Interviewer: The target is glycine cleavage system H protein: MHIPDHLVYAQTHEWVKLEDDGTLTIGITDFGQEQLGPLVYVDMPAVGKVLARGAESGIVESNKTASDLHAPVDGEVVAVNELLVETPDAINGAPYEQWIFKLKPAAPFSAEGFLDAAGYLKLIS

The starting binder is an antibody Fv: VH: EVQLVQSGAEVKKPGSSVKVSCKASGYNIDAFFMHWVRQAPGQGLEWIGEIFPFFDYTNYNQKFKDRATLTVDKSTSTAYMELSSLRSEDTAVYYCARNLGGFFGFKGLAIWGQGTLVTVSS VL: DIQMTQSPSSVSASVGDRVTITCKASQGIRIRYAWYQQKPGKSPKLLIYAANNLQSGVPSRFSDSGSGTDFTLTISSLQPEDFATYFCQQDRSSSWTFGGGTKVEIK

Folding the sequences together gives this model.
């Protein structure tokens, strides 16, 4: 189970990367994609949509089940990974490379309340 | 064992408020959505709203957003639904329910409390 | 809000009958729906979620079919314990809605 040290994690199995320009990149963890199985559909948020922290930002679906995605912070959607429209199972192959959406946070990002890699490992163990 | 146990039945007068509790056991209440659903006598199910404590997130059915308040006390693993300005048509059984599971994140309601009858009468 | 129109409102059937219950969404919801069973005086019980996924412990005589806006719950061979009211529900939108319910009565 791969859990990169440079990311922070939500209890709902999203990973969050703070980019150099202050935007956030969001995807689902290796554990999350493993629990879902091969993905068949990703419903991504509309670019320009303003999200409240914890609001549903999208859906990842497999033949087995589905999972909601949650906004890690208040912010505006600035990009979605359009590869996932045609190839949703790219997430299964590279969950930390195949991000789902990017946010411009409403306030400077703080990792308070998120899990580091050790904390996330403890959650899924 | 995952369980949701609700507070007992209440009789209220119009214009007053009610606060129904829902004690969660067997799981971390912080990591799941808690939903509130009501059912008037002989009627169908009506969704009130949801709370996700990890994010401090609440979302309400527009019908109730001015009168309903959802909270969670993480230290006692207890969710609360408060409904104010009660009217006779608020007479219903009120349920708390948890979504299917943390790893799936899907909103299907797999775990339900036993229900709390709230009767609003003069 | 997405409206869920459920029919029939009631059905009388015998043990062994095939029972179908229909639910229509006012707009497309893909797989974002569930079915619940409720017996008198009890809380609802999840039967099927995210389309075709049977909840643990639900007998295989329960299934659903459909896509887009029209969905059908099927009980392939009705059993005495299937006397209950059934509800569909959508979770595609941020504001959930339930169908009006179908009461299944055993003749």
């Amino acid at each position: 189970m791969h859990i990169p040290d440079h990311l922070v994690y939500a209890q709902t199995h999203e990973w969050v990367k703070l980019e150099d320009d202050g935007t956030l990149t969001i995807g689902i963890t290796d554990f999350g994609q493993e629990q879902l199985g091969p993905l068949v559909y990703v419903d991504m948020p509309a670019v320009g949509k303003v999200l409240a922290r914890g609001a549903e930002s999208g859906i990842v679906e497999s033949n087995k089940t589905a999972s909601d995605l949650h906004a890690p912070v208040d912010g505006e959607v600035v990009a979605v990974n359009e590869l996932l429209v045609e190839t949703p199972d790219a997430i299964n192959g590279a969950p930390y490379e195949q991000w789902i959406f990017k946010l411009k946070p409403a306030a400077p990002f703080s990792a308070e309340g998120f899990l580091d890699a050790a904390g996330y490992l403890k959650l899924i163990s | 064992e995952v369980q949701l146990v609700q507070s007992g039945a209440e009789v209220k007068k119009p214009g007053s408020s009610v606060k129904v509790s829902c004690k969660a056991s067997g799981y971390n209440i912080d990591a799941f959505f808690m939903h509130w659903v009501r059912q008037a006598p002989g009627q169908g199910l009506e969704w009130i709203g949801e709370i996700f404590p990890f994010f401090d997130y609440t979302n309400y059915n527009q019908k109730f957003k001015d009168r309903a308040t959802l909270t969670v006390d993480k230290s006692t693993s207890t969710a609360y639904m408060e409904l104010s300005s009660l009217r006779s048509e608020d007479t219903a059984v009120y349920y708390c329910a948890r979504n299917l599971g943390g790893f799936f994140g899907f909103k299907g309601l797999a775990i339900w409390g036993q229900g709390t009858l709230v009767t609003v009468s003069s | 809000d997405i409206q869920m129109t459920q029919s029939p409102s009631s059905v009388s059937a015998s043990v062994g009958d095939r029972v179908t219950i229909t639910c229509k969404a006012s707009q497309g919801i893909r797989i974002r729906y569930a079915w619940y069973q409720q017996k008198p005086g009890k809380s609802p019980k999840l039967l099927i979620y995210a389309a075709n996924n049977l909840q643990s412990g639900v007998p295989s005589r329960f299934s659903d079919s459909g896509s887009g806006t029209d969905f059908t719950l099927t009980i392939s061979s009705l059993q005495p314990e299937d006397f209950a009211t059934y509800f569909c529900q959508q979770d595609r939108s941020s504001s959930w809605t339930f169908g009006g319910g179908t009461k299944v009565e055993i003749k």

Where do they meet?

Designer: All structures and binding effects here come from computation, not measurement. HC and LC mark the binder's heavy and light chains, each numbered sequentially. HC aromatics cover the target around Ala10, Gly54, His70 and Gln35, while HC Lys107 and LC arginines pair with target Asp43, Glu56, Glu61 and Asp68.

Interviewer: What happens with HC N28T and G105P?

Designer: Computed binding goes down sharply. Both original residues only graze the target. Proline may restrict the loop, but no reliable pose emerges to explain the loss.

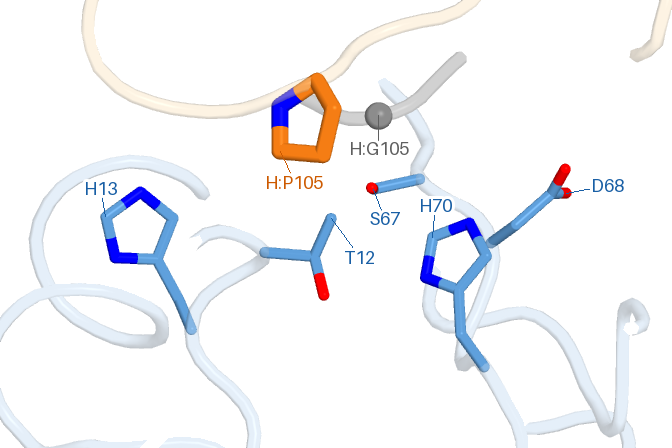
HC G105P near target Ser67 and Asp68, with the old side chain gray, the new orange and target residues blue. The close-ups each come from a single predicted structure, whose polar contacts are dashed; the description keeps to bonds found in a majority of the models.

Interviewer: And HC F52L, F54L and F104L?

Designer: This variant scores below the start, which remains the incumbent. The rings at HC 52 and 54 originally rest against target residues including Thr12 and Gln11. Leucines may cover less surface, though the variant cannot be placed confidently.

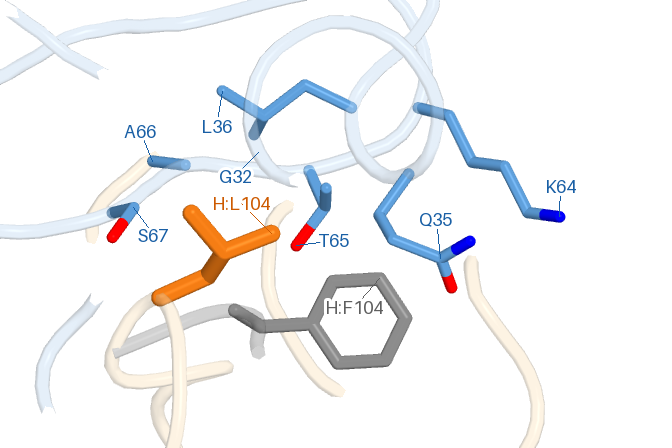
HC F104L beside target Gln35, Thr65 and Ser67.

Interviewer: What about HC A31D with F106E?

Designer: The pair is predicted to be advantageous and becomes the incumbent. HC Asp31 hydrogen-bonds to target Gln11, where alanine only packs. HC 106 trades contact with target Ala66 for a hydrogen bond to Thr65. Both polar partners plausibly suit carboxylates.

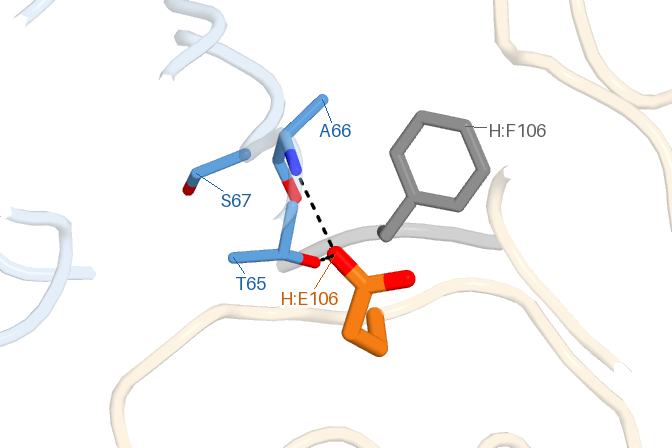
HC F106E with target Thr65, Ala66 and Ser67.

Interviewer: How do HC F33Y and Y57K fare?

Designer: Computed binding goes down. HC Tyr33 gains a hydrogen bond to target His70, but HC Lys57 gives up the ring's contact with target Gly54 and Ala55. HC Glu50 also nears target Glu56, possibly adding repulsion.

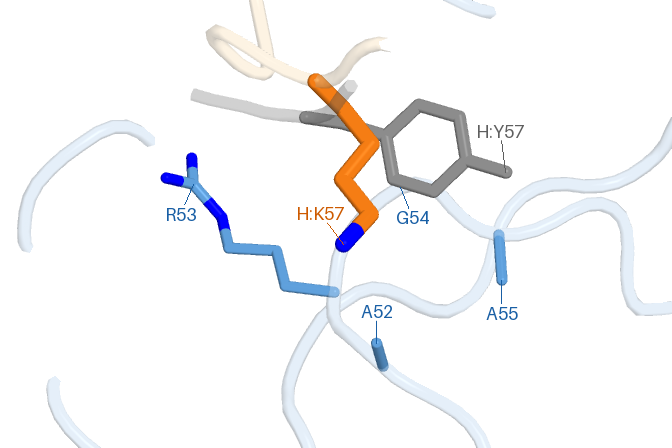
HC Y57K near target Arg53, Gly54 and Ala55.

Interviewer: Take HC D31H and F55L with LC R92G.

Designer: They are predicted to be very damaging. The incumbent uses these positions to bond with target Gln11, cover Gly54 and pair with Asp43. Without a dependable new pose, the cause stays open.

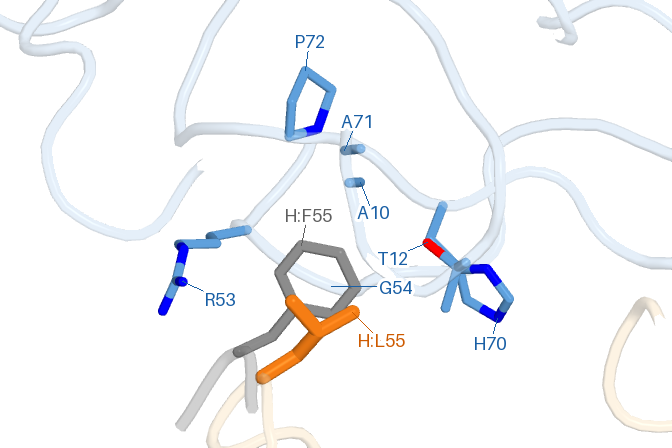
HC F55L near target Arg53, Gly54 and His70.

Interviewer: And HC D31H, F52N and G108I?

Designer: This variant scores above the incumbent and replaces it. HC His31 exchanges the bond to target Gln11 for contact with Leu123. The smaller HC Asn52 largely withdraws from target Thr12, which HC Phe33 now meets, and HC Phe55 reaches target Pro72. HC 108 makes no lasting contact either way. Repacking may outweigh the losses, which include HC Glu106's bond to target Thr65.

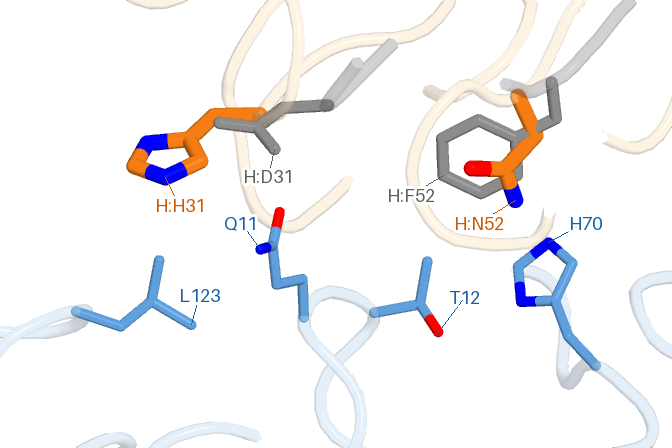
HC D31H and F52N with target Gln11, Thr12 and Leu123.

Interviewer: What do HC Y57M and F104Y do?

Designer: They are predicted to be harmful. Methionine keeps target Gly54 but loses Ala55, and the HC 104 ring shifts from target Leu36 to Thr65. HC Glu106 also loses hydrogen bonds to target Ser67 and the Asp68 backbone.

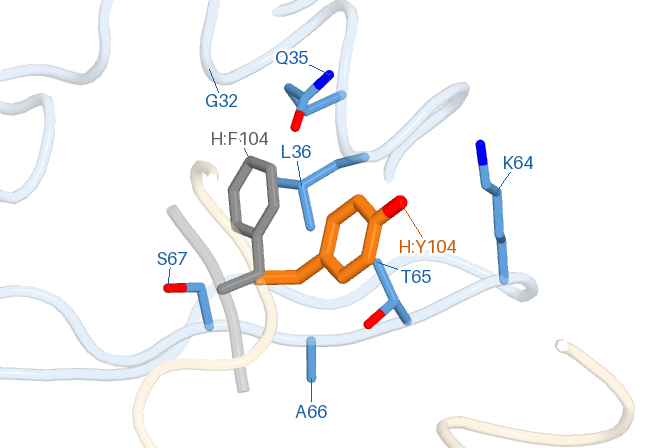
HC F104Y beside target Gln35, Leu36 and Thr65.

Interviewer: Consider HC F54M and G102K with LC R30K.

Designer: Computed binding goes down. HC Met54 adds target Leu115, and HC Lys102's backbone bonds to target His13. However, LC Lys30 loses target Tyr41 while keeping its Glu61 salt bridge, and LC Arg92 loses its own bridge to that glutamate. Arginine's flat tip may suit the tyrosine better.

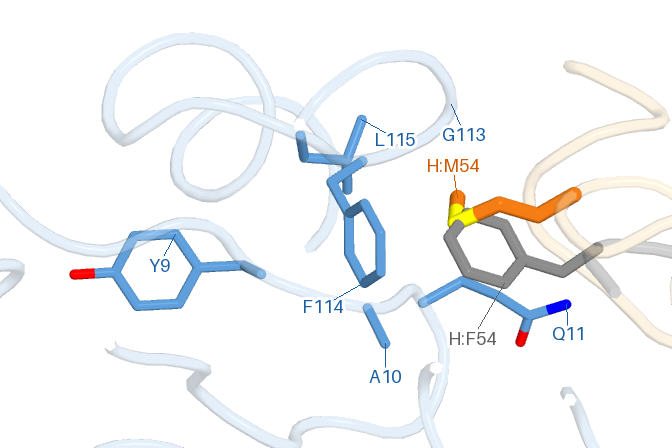
HC F54M with target Ala10, Gln11 and Leu115.

Interviewer: What about HC F54L, F55Y and G105P?

Designer: The variant scores far below the incumbent. HC Leu54 loses target Ala10, and HC Tyr55 loses target Ala10, His70 and Pro72. Proline, like glycine, only brushes the surface. Reduced packing is a plausible cause, as is loop strain.

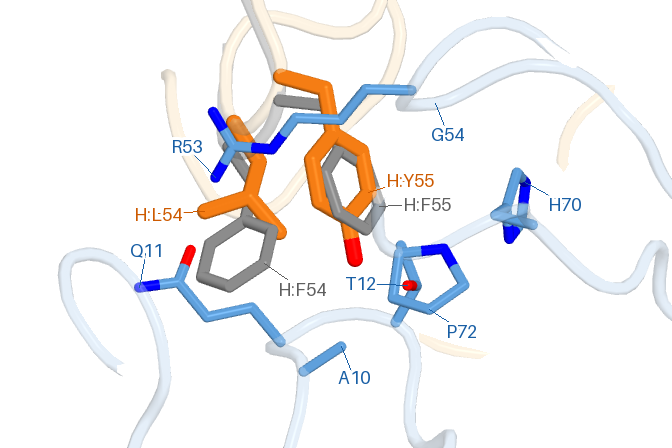
HC F55Y and F54L near target Ala10, His70 and Pro72.

Interviewer: And HC F55L with LC R30M?

Designer: Computed binding goes down steeply. Leucine gains a backbone hydrogen bond to target Arg53, but the ring's broad packing shrinks to target Gly54. Uncharged methionine touches target Glu61 without a salt bridge and loses Tyr41.

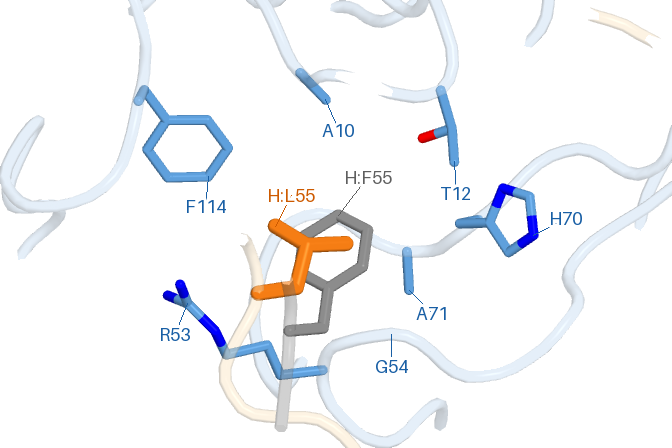
HC F55L beside target Ala10, Arg53 and Gly54.

Interviewer: How do HC H31D and F104S fare?

Designer: They are predicted to be highly advantageous, giving a new incumbent. HC Asp31 keeps target Leu123 and bonds through its backbone to Gln11. HC Ser104 leaves the ring's partners, target Gln35 and Leu36, to hydrogen-bond with Thr65 and touch Ser67. A small hydroxyl side chain seems suited to this polar stretch, though neither substitution is isolated.

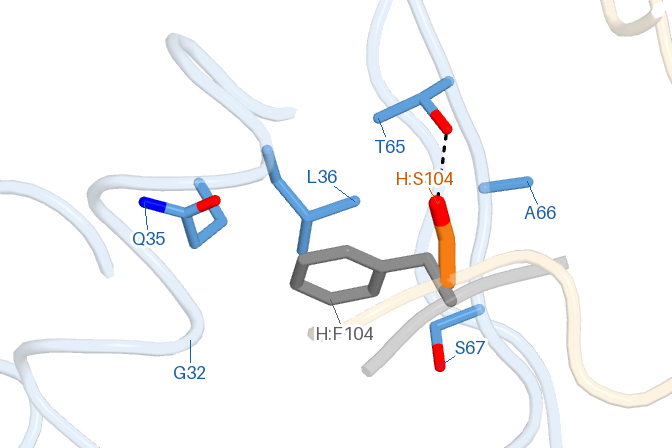
HC F104S with target Gln35, Thr65 and Ser67.

Interviewer: Take HC D30T with F55Y.

Designer: That pair scores below the incumbent. HC 30 retains its backbone bond to target Gln11. HC Tyr55 swaps target Ala10 for Phe114, and HC Glu106 loses its bond to the target Asp68 backbone. The added hydroxyl may reseat the ring unfavorably.

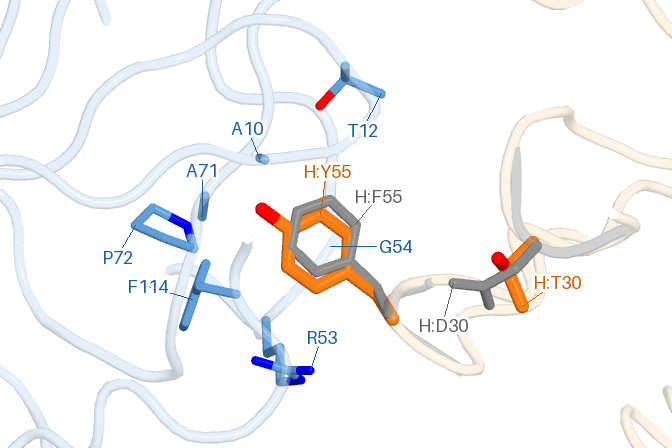
HC F55Y and D30T with target Ala10, Pro72 and Phe114.

Interviewer: What happens with HC F33Y and S104F?

Designer: They are predicted to be very harmful. HC Tyr33 replaces packing with hydrogen bonds to target Asp68 and His70. HC Phe104 reaches target His13, Gly32 and Leu36 but forfeits the Thr65 bond, while HC Asn52 loses its bond to target Gln11. The added bulk may disturb these polar pairings.

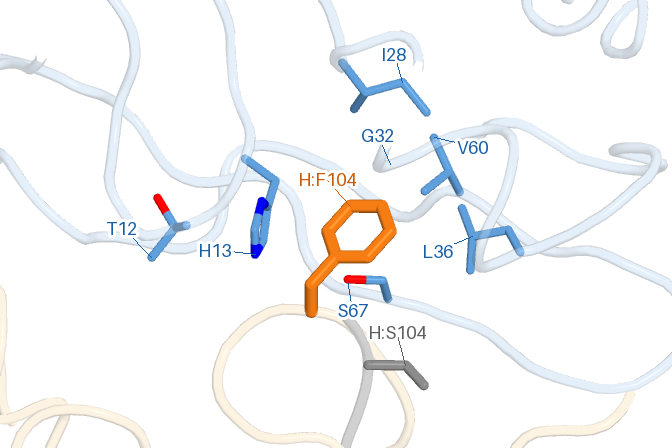
HC S104F beside target His13, Gly32 and Leu36.

Interviewer: And HC F55I and S104K with LC R30F?

Designer: Computed binding goes down greatly. Of the ring's partners, HC Ile55 retains only target Arg53. HC Lys104 touches target Thr65 without serine's hydrogen bond, and LC Phe30 loses both the salt bridge to target Glu61 and the bond to Ser62's backbone.

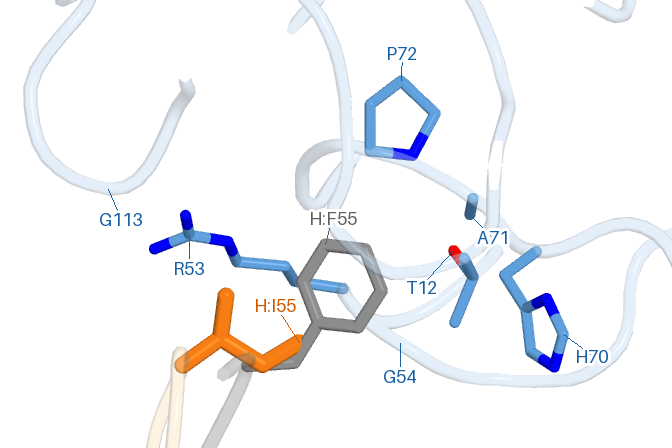
HC F55I near target Arg53, Gly54 and Pro72.

Interviewer: Which design comes out best overall?

Designer: The one carrying HC A31D, F52N, F104S, F106E and G108I, with LC unchanged. Its predicted binding is far above the start's, and its interface is confidently modelled: VH: EVQLVQSGAEVKKPGSSVKVSCKASGYNIDDFFMHWVRQAPGQGLEWIGEINPFFDYTNYNQKFKDRATLTVDKSTSTAYMELSSLRSEDTAVYYCARNLGGFSGEKILAIWGQGTLVTVSS VL: DIQMTQSPSSVSASVGDRVTITCKASQGIRIRYAWYQQKPGKSPKLLIYAANNLQSGVPSRFSDSGSGTDFTLTISSLQPEDFATYFCQQDRSSSWTFGGGTKVEIK

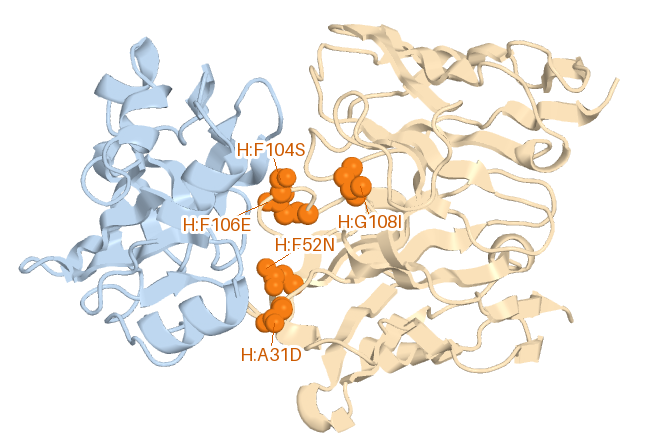
The whole complex, with the target pale blue, the binder pale orange and side chains that differ from the start as orange spheres.

Interviewer: So what does this target want from a binder?

Designer: The predictions favor aromatic packing: HC Phe54, Phe55 and Tyr57 across the target's Ala10, Gly54 and Pro72 patch, and HC Phe103 against target His13, Leu36 and Val60. They favor compact polar residues at HC 31 and 52 near target Gln11, serine at HC 104 for target Thr65, and glutamate at HC 106 for target Ser67, despite nearby Asp68. Positive HC Lys107, LC Arg30 and LC Arg32 complement target Glu56, Glu61 and Asp68.

Substitutions always come in groups here, so individual preferences are inferences. Still, the predictions argue against replacing HC Phe54, Phe55, Tyr57 or LC Arg30, and against tyrosine at HC 33, bulk at HC 104 or proline at HC 105.